# Shaping a minibinder against a nuclear transport factor 2 family protein

The target is a nuclear transport factor 2 family protein from Xanthomonadales, possibly a single domain of it. Every structure and binding outcome here is a prediction, with no experiment behind it.

Target sequence: MRDPRAGRIGRQGDDIAFVPRDERLHGRTLEEVAMDRDQANALWKLEERFWLGSADFYAAHLAEHALMVLPPPAGMLDRQATIESIGAGARWRRVSFEARHAVTGSPTTAVLAYMAHAERDAPGSTYRAQCSSTYVHEQGQWRLLLHQQTPTAQTDADKG

Starting design: VRRRRARRRELVEEFREAVEEFREMLEEMFRRNKRRGTKGFSLDDLELLAQIYQRLQHLARLLDDAGNGDADYFMRLIRRFFRFFFRRRR

Folding the sequences together gives this model.
């Protein structure tokens, strides 16, 4: 016996608006609440470009007060420090995103959450992390305001 | 007592190996910077370092719980080094 409609937690405020709770929230509450598919696709393309892109891309698409919340030892980098670090070396060769979620709280804010898997060409150079990104829509475009990464505790070190 | 000593020695060995891996990665990054005439750490390098750093933190915590605070002290030195390198105005 299986119940795909487990939206019973959101009953307190939903009765006021007569929101079609089960149909609209079913299967999409965690990923696409109040965001159309074209917007979500555009943000995922931006996210990939941030993982693979140049310092020029960052300078054009980071918000003025952007913050990167990186794992230790780097910690937090502001906009300028981020751009400088991008320019210091090579970027990831490719990246993929799993367990993707995209949500919005307003027409001008969106949050992506996902698992990243990044690779370089060098042997043993893969990286996996749980990530989130907060975008704000300003002056006709989406800009990255906050990005956070937490490396997974699980590694692929058992390749022996 | 002997089993506790053997376990602690195994943890020390694991920590030492992770420190060596961290050091080797840093040295490779510095060599690459010399070849390219660049300074600092690329974001991607910091992400790779973070995976090893996470393991170091875990092992240091286990060693501290076992009564060996030397590993935690070493981790504080690493954090101080990187904070100086990436310092930010408040």
């Amino acid at each position: 016996m299986r119940d795909p409609r487990a939206g019973r937690i959101g009953r307190q405020g939903d009765d006021i608006a007569f929101v079609p709770r089960d149909e609209r929230l079913h299967g999409r509450t965690l990923e696409e609440v109040a965001m159309d598919r074209d917007q979500a696709n555009a943000l995922w393309k931006l996210e990939e470009r941030f993982w693979l892109g140049s310092a020029d891309f960052y300078a054009a698409h980071l918000a003025e007060h952007a913050l990167m919340v990186l794992p230790p030892p780097a910690g937090m980098l502001d906009r300028q420090a981020t751009i400088e670090s991008i320019g210091a070396g090579a970027r990831w060769r490719r990246v993929s995103f799993e367990a993707r979620h995209a949500v919005t709280g307003s027409p001008t804010t969106a949050v992506l959450a996902y698992m990243a898997h990044a690779e370089r060409d060098a042997p043993g150079s893969t990286y996996r992390a749980q990530c989130s990104s907060t975008y704000v829509h300003e002056q006709g475009q989406w800009r990255l305001l906050l990005h956070q990464q937490t490396p997974t505790a699980q590694t692929d070190a058992d390749k022996g | 007592v002997r089993r506790r000593r053997a376990r602690r020695r195994e943890l020390v060995e694991e920590f030492r190996e992770a420190v060596e891996e961290f050091r080797e990665m840093l040295e490779e990054m510095f060599r690459r910077n010399k070849r390219r005439g660049t300074k600092g750490f690329s974001l991607d390098d910091l992400e790779l370092l973070a995976q090893i750093y996470q393991r170091l933190q875990h092992l240091a915590r286990l060693l501290d719980d076992a009564g060996n605070g030397d590993a935690d002290y070493f981790m504080r030195l690493i954090r101080r080094f990187f904070r100086f390198f990436f310092r930010r105005r408040r």

The 90-residue binder has three helices and meets the target mainly through the second. Its Leu43 rests against target Leu70 and Ile86, Asp44 and Glu47 hydrogen-bond to target Trp92, and Gln51 and Gln54 reach the target's backbone. From the third helix, Phe82 and Phe86 lean on the target loop around Pro73.

Substitutions are always in the binder, and each round is compared with the running best, initially this design.

## The periphery

Problem 1. Binder Thr38 grazes target Ala88, and Arg88 has no stable partner. Does the T38W, R88H variant enhance binding?

Solution. No, predicted binding is essentially unaltered, and the starting design stays. Neither new side chain settles on the target, so even a large ring seems to add little here.

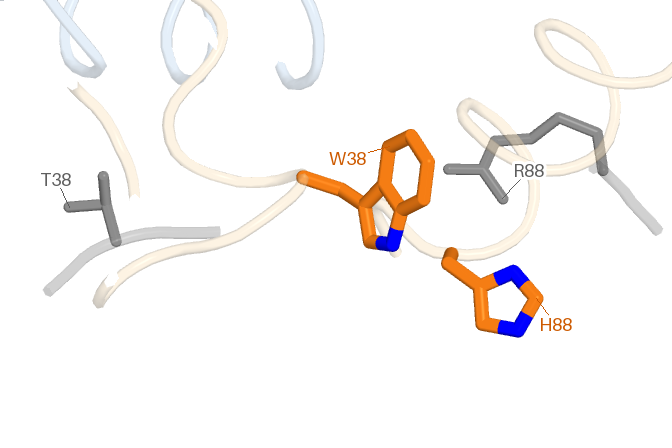
T38W and R88H, with old side chains in gray overlaid on the new pose and new ones in orange; target residues, blue in close-ups, are too distant to appear. Throughout, dashed lines are the polar contacts of just the one model drawn; the text follows the consensus of the predictions, so the two can differ.

Problem 2. Arg3, in the binder's first helix, makes no lasting target contact. What happens to affinity when R3S is introduced?

Solution. Predicted affinity holds steady, and the substitution is dropped. Serine is equally uninvolved, suggesting that this charge matters little to the interface.

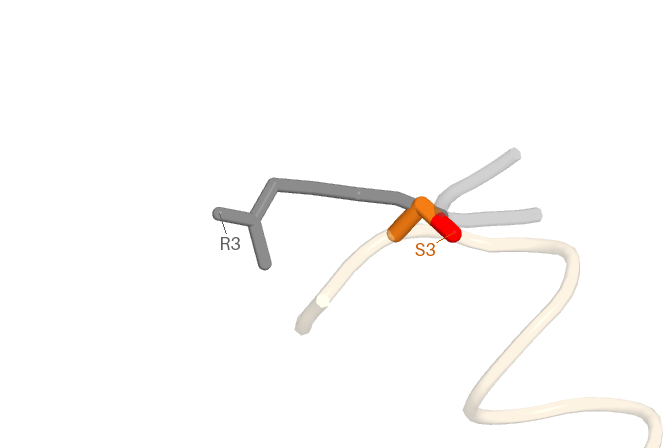
R3S, with the old binder overlaid on the new pose and no target residue near enough to draw.

## The second helix and its neighbours

Problem 3. Binder Gly40 has no regular contact, while Leu43 touches target Leu70 and Ile86 and shares a backbone hydrogen bond with Ser85. Would swapping the running best for the G40R, L43Y variant improve our hit?

Solution. Yes, a predicted improvement, and both substitutions carry forward. Arg40 forms a salt bridge with target Glu84. Tyr43 keeps leucine's contacts and extends to target Met68, Leu77, Thr82 and the body of Ser85. Charge pairing and better filling of a largely hydrophobic pocket are both plausible causes, and this round cannot separate them.

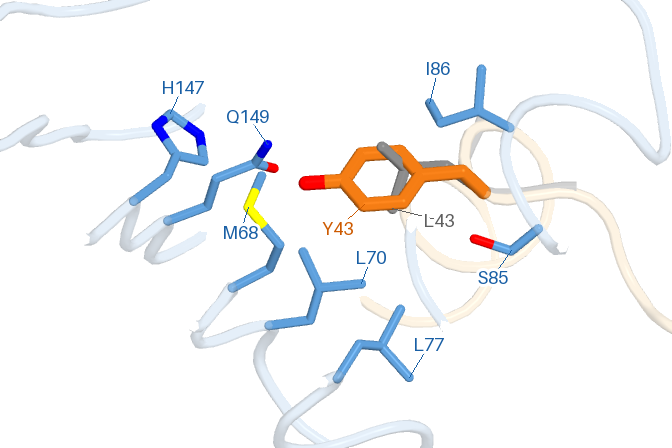
L43Y among target Met68, Leu70, Leu77, Ser85 and Ile86.

Problem 4. Binder Asp44 forms a salt bridge with target Arg91, and Glu47 hydrogen-bonds to target Trp92 and Gln149. Does the D44N, E47I variant enhance binding?

Solution. No, it reduces predicted binding and is discarded. Asn44 hydrogen-bonds to target Ala90 and Arg91 but lacks the salt bridge. Ile47 trades its hydrogen bonds for nonpolar contact, and binder Gln51 loses its backbone partners. The broken polar network may be the cost, though neither substitution is isolated.

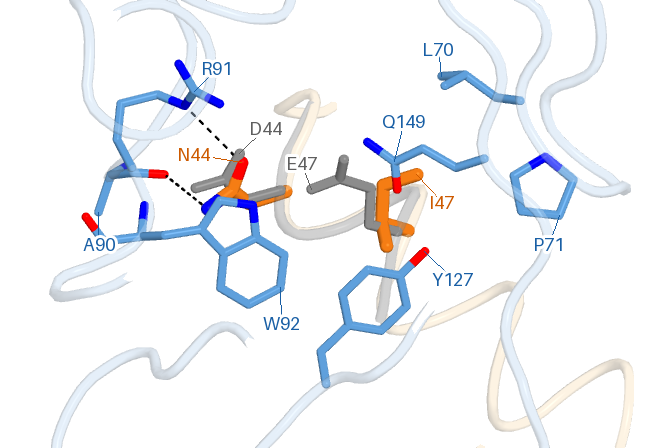
D44N and E47I near target Arg91, Trp92, Tyr127 and Gln149.

Problem 5. Binder Ala50 lies against target Pro71, and Gln54 hydrogen-bonds to the backbone of target Pro151. What happens to affinity with A50L and Q54L?

Solution. Predicted affinity falls sharply, so neither is kept. Leu50 still meets only Pro71, Leu54 loses hold of the target, and binder Tyr43 loses its backbone bond to target Ser85. Crowding at 50, the missing amide at 54, or both may unseat the helix.

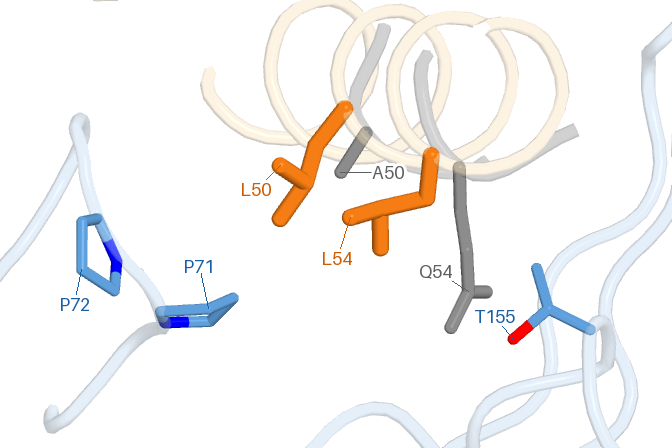
A50L and Q54L near target Pro71, Pro72 and Thr155, with the old binder overlaid on the new pose.

Problem 6. Binder Leu46 touches target Leu70 and Ala74, and Phe82 touches target Pro73. Would the L46M, F82W variant improve our hit?

Solution. No, the prediction is a lateral change, and the running best stands. Met46 shifts to target Pro73 and Ala74. Trp82 covers target Pro72 and Pro73, while binder Tyr53 leaves them, so hydrophobic contact appears merely redistributed.

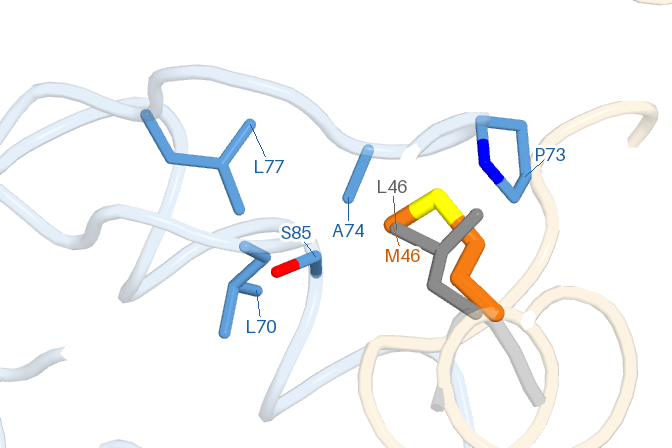
L46M beside target Leu70, Pro73 and Ala74.

Problem 7. Binder Leu46 again starts against target Leu70 and Ala74, with Phe86 on target Pro73 and Ala74. Does the L46F, F86A variant enhance binding?

Solution. No, modelled binding weakens, and we set the pair aside. Phe46 additionally reaches target Pro71 and Pro151, while Ala86 only brushes the surface. The binder shifts, and its Arg40 no longer lies against target Glu84. A rigid ring at 46 may force that move, although the pairing leaves this uncertain.

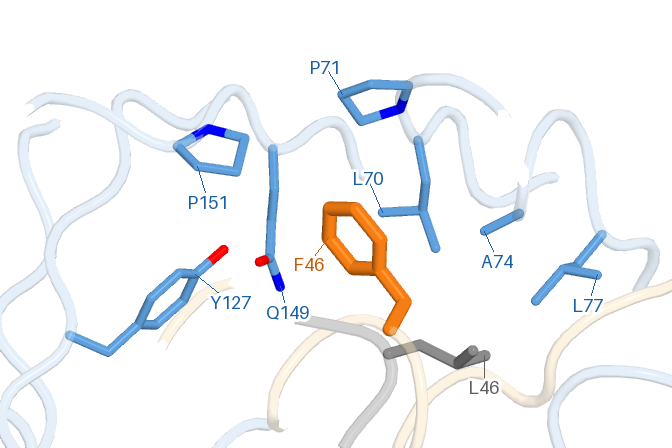
L46F among target Leu70, Pro71, Ala74 and Pro151.

Problem 8. Binder Tyr43 occupies the pocket lined by target Met68, Leu70, Leu77, Thr82 and Ile86. What happens to affinity with Y43F?

Solution. Computed affinity holds steady, and tyrosine stays. Phenylalanine keeps every contact except Thr82, which suggests that the hydroxyl is dispensable and the ring does the work.

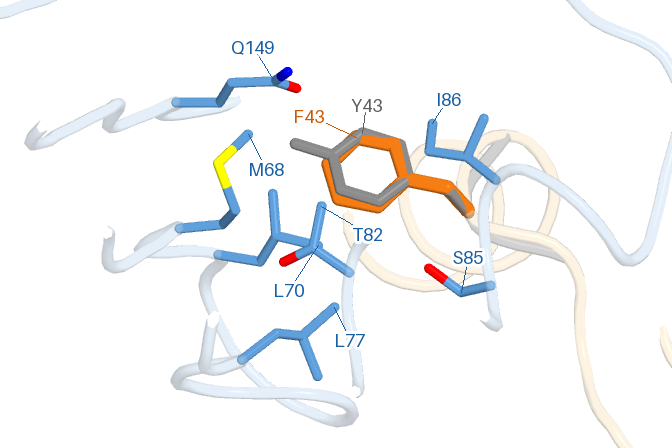
Y43F among target Met68, Leu70, Leu77, Thr82 and Ile86.

Problem 9. Binder Phe41 skims target Ser85 and Ala88, while Phe86 rests on target Pro73 and Ala74. Would the F41Y, F86G variant improve our hit?

Solution. No, it is predicted to be a lateral change and is not adopted. Tyr41 stays marginal, and Gly86 hardly reaches the target. The ring at 86 thus looks expendable, pointing suspicion toward Phe46 in round 7.

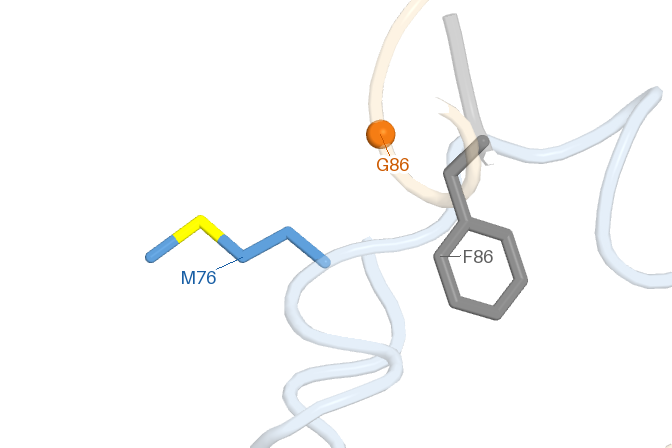
F86G near target Met76, with the old binder overlaid on the new pose.

## Around the target's Ala88 to Trp92 stretch

Problem 10. Binder Asp44 pairs with target Arg91 and hydrogen-bonds to the backbone of target Trp92. Does D44W enhance binding?

Solution. No, it greatly reduces predicted binding and is rejected. Trp44 lies against target Trp92 and Arg120 without those polar bonds, and binder Asp45 loses its salt bridge to Arg120. The likely trouble is bulk that disturbs its neighbours.

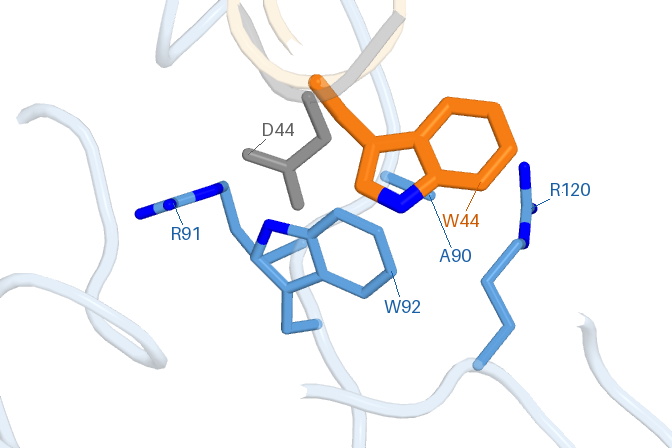
D44W beside target Arg91, Trp92 and Arg120.

Problem 11. Binder Ser42, just before the second helix, sits against target Ala88 and Gly89. What happens to affinity with S42A?

Solution. Predicted affinity rises, giving a new running best. Ala42 stays on Ala88, binder Phe41 gains a backbone hydrogen bond to target Ser85, and binder Arg40 settles against target Ala81 and Ser85. A small nonpolar side chain probably lets this loop nestle closer.

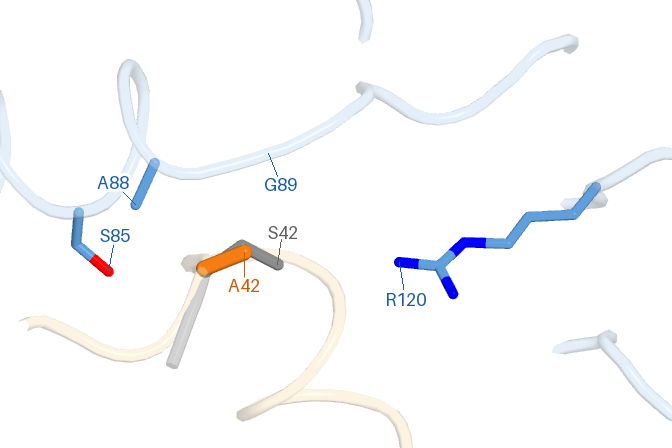
S42A near target Ser85, Ala88 and Gly89.

Problem 12. Binder Asp44 still engages target Arg91 and Trp92, and Phe86 now touches just target Ala74. Would the D44A, F86E variant improve our hit?

Solution. Yes, the models show an improvement, and both carry forward. Ala44 retains only contact with Trp92, and Glu86 has no steady partner. Elsewhere, binder Phe22, Thr38 and Phe82 gain contact with target Pro73, Ala88 and Ala74, respectively. The substituted residues' own contacts do not explain the gain, but the Arg91 salt bridge is apparently optional.

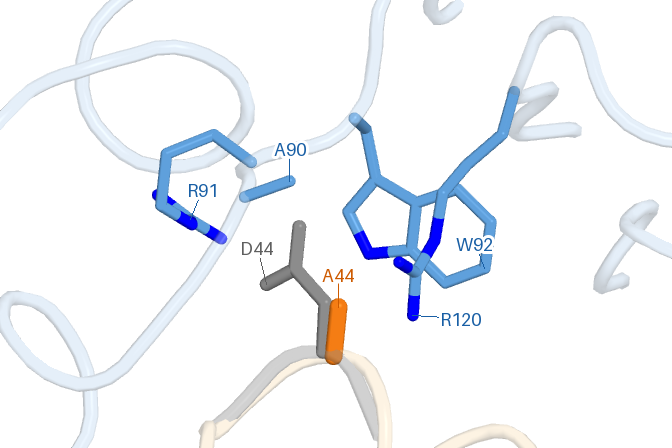
D44A beside target Ala90, Arg91 and Trp92.

Problem 13. Binder Glu47 hydrogen-bonds to target Trp92 and Gln149, and Leu48 lies against target Trp92 and Ser125. Does the E47R, L48E variant enhance binding?

Solution. No, predicted binding drops steeply, and the pair is discarded. No reliable binding arrangement emerges, so new contacts cannot be read. Reversing the charge at 47 and placing a charge against tryptophan at 48 could each be disruptive.

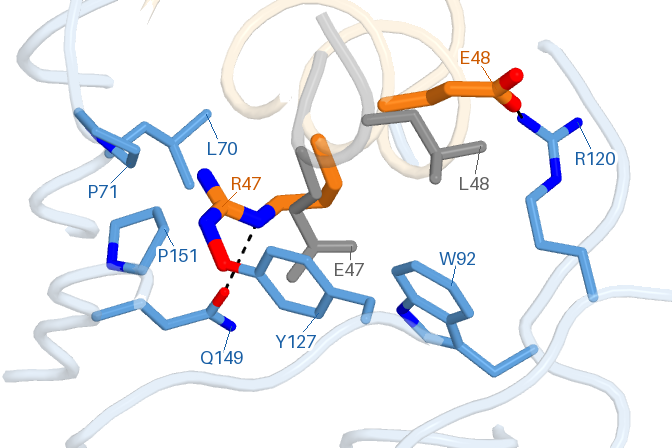
E47R and L48E with target Trp92, Arg120, Tyr127 and Gln149.

Problem 14. Binder Ala44 touches target Trp92, while His58 has no consistent partner. What happens to affinity with A44D and H58E?

Solution. Expected affinity holds steady, so Ala44 and His58 remain. Asp44 recovers its bonds to target Arg91 and Trp92, and Glu58 stays unengaged. An exposed salt bridge may barely repay the cost of shedding water. The tie also hints that F86E contributed in round 12, without isolating it.

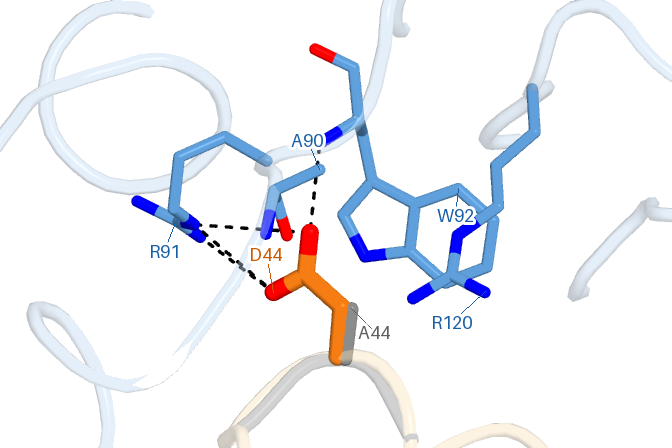
A44D beside target Arg91 and Trp92.

Problem 15. In the running best, binder Ala42 meets target Ala88 and Gly89, and Arg55 has no stable contact. Would the A42E, R55Y variant improve our hit?

Solution. No, it is a major predicted setback, and neither is kept. The binder cannot be placed with confidence. A long, charged side chain may not fit at 42, though R55Y could share responsibility.

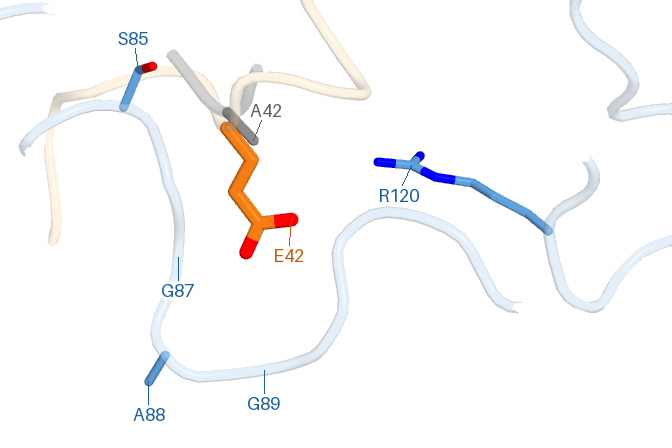
A42E with target Ser85, Ala88 and Gly89.

Problem 16. Binder Ala42 is still tucked against target Ala88 and Gly89. Does A42Q enhance binding?

Solution. No, it reduces predicted binding, and alanine stays. Gln42 only skims target Ser85 and Arg120, while binder Arg40 loses contact with Ser85 and Tyr43 loses a backbone bond to it. Even without charge, a longer side chain seems to pry the loop away.

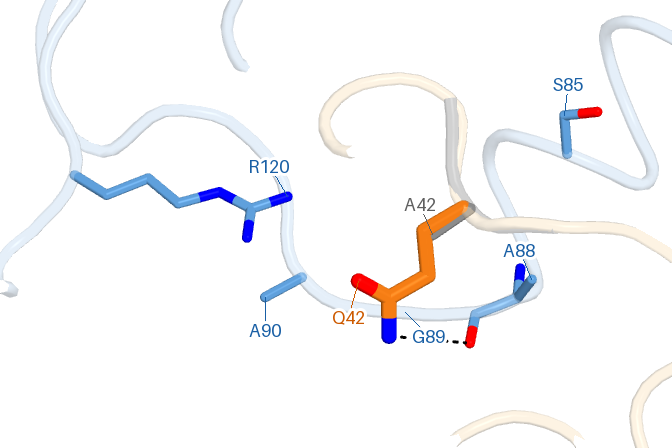
A42Q near target Ser85, Ala88, Gly89 and Arg120.

## What this target wants

The overall best comes from round 12 and carries G40R, S42A, L43Y, D44A and F86E. It is predicted to bind far better than the start, with a confidently modelled interface.

Final design: VRRRRARRRELVEEFREAVEEFREMLEEMFRRNKRRGTKRFAYADLELLAQIYQRLQHLARLLDDAGNGDADYFMRLIRRFFRFFERRRR

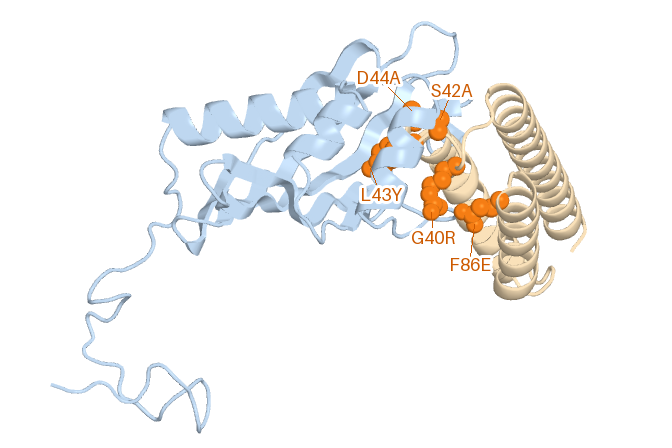
The final complex, with the target pale blue, the binder pale orange and side chains that differ from the start as orange spheres.

The predictions favor an aromatic ring at binder position 43, filling the pocket of target Met68, Leu70, Leu77 and Ile86, alongside Arg40 paired with target Glu84. Position 42 does best with alanine, position 44 accepts alanine or aspartate, and position 46 accepts leucine or methionine.

On evidence from paired substitutions, they also favor keeping binder Glu47 for target Trp92 and Gln149, Leu48 against Trp92, a small Ala50 over target Pro71, and Gln54 reaching the backbone of target Pro151. Position 86 needs no ring.

The changes to avoid are long side chains at 42, tryptophan at 44, probably added bulk at 46 and 50, and hydrophobic replacements for the hydrogen-bonding residues at 47 and 54.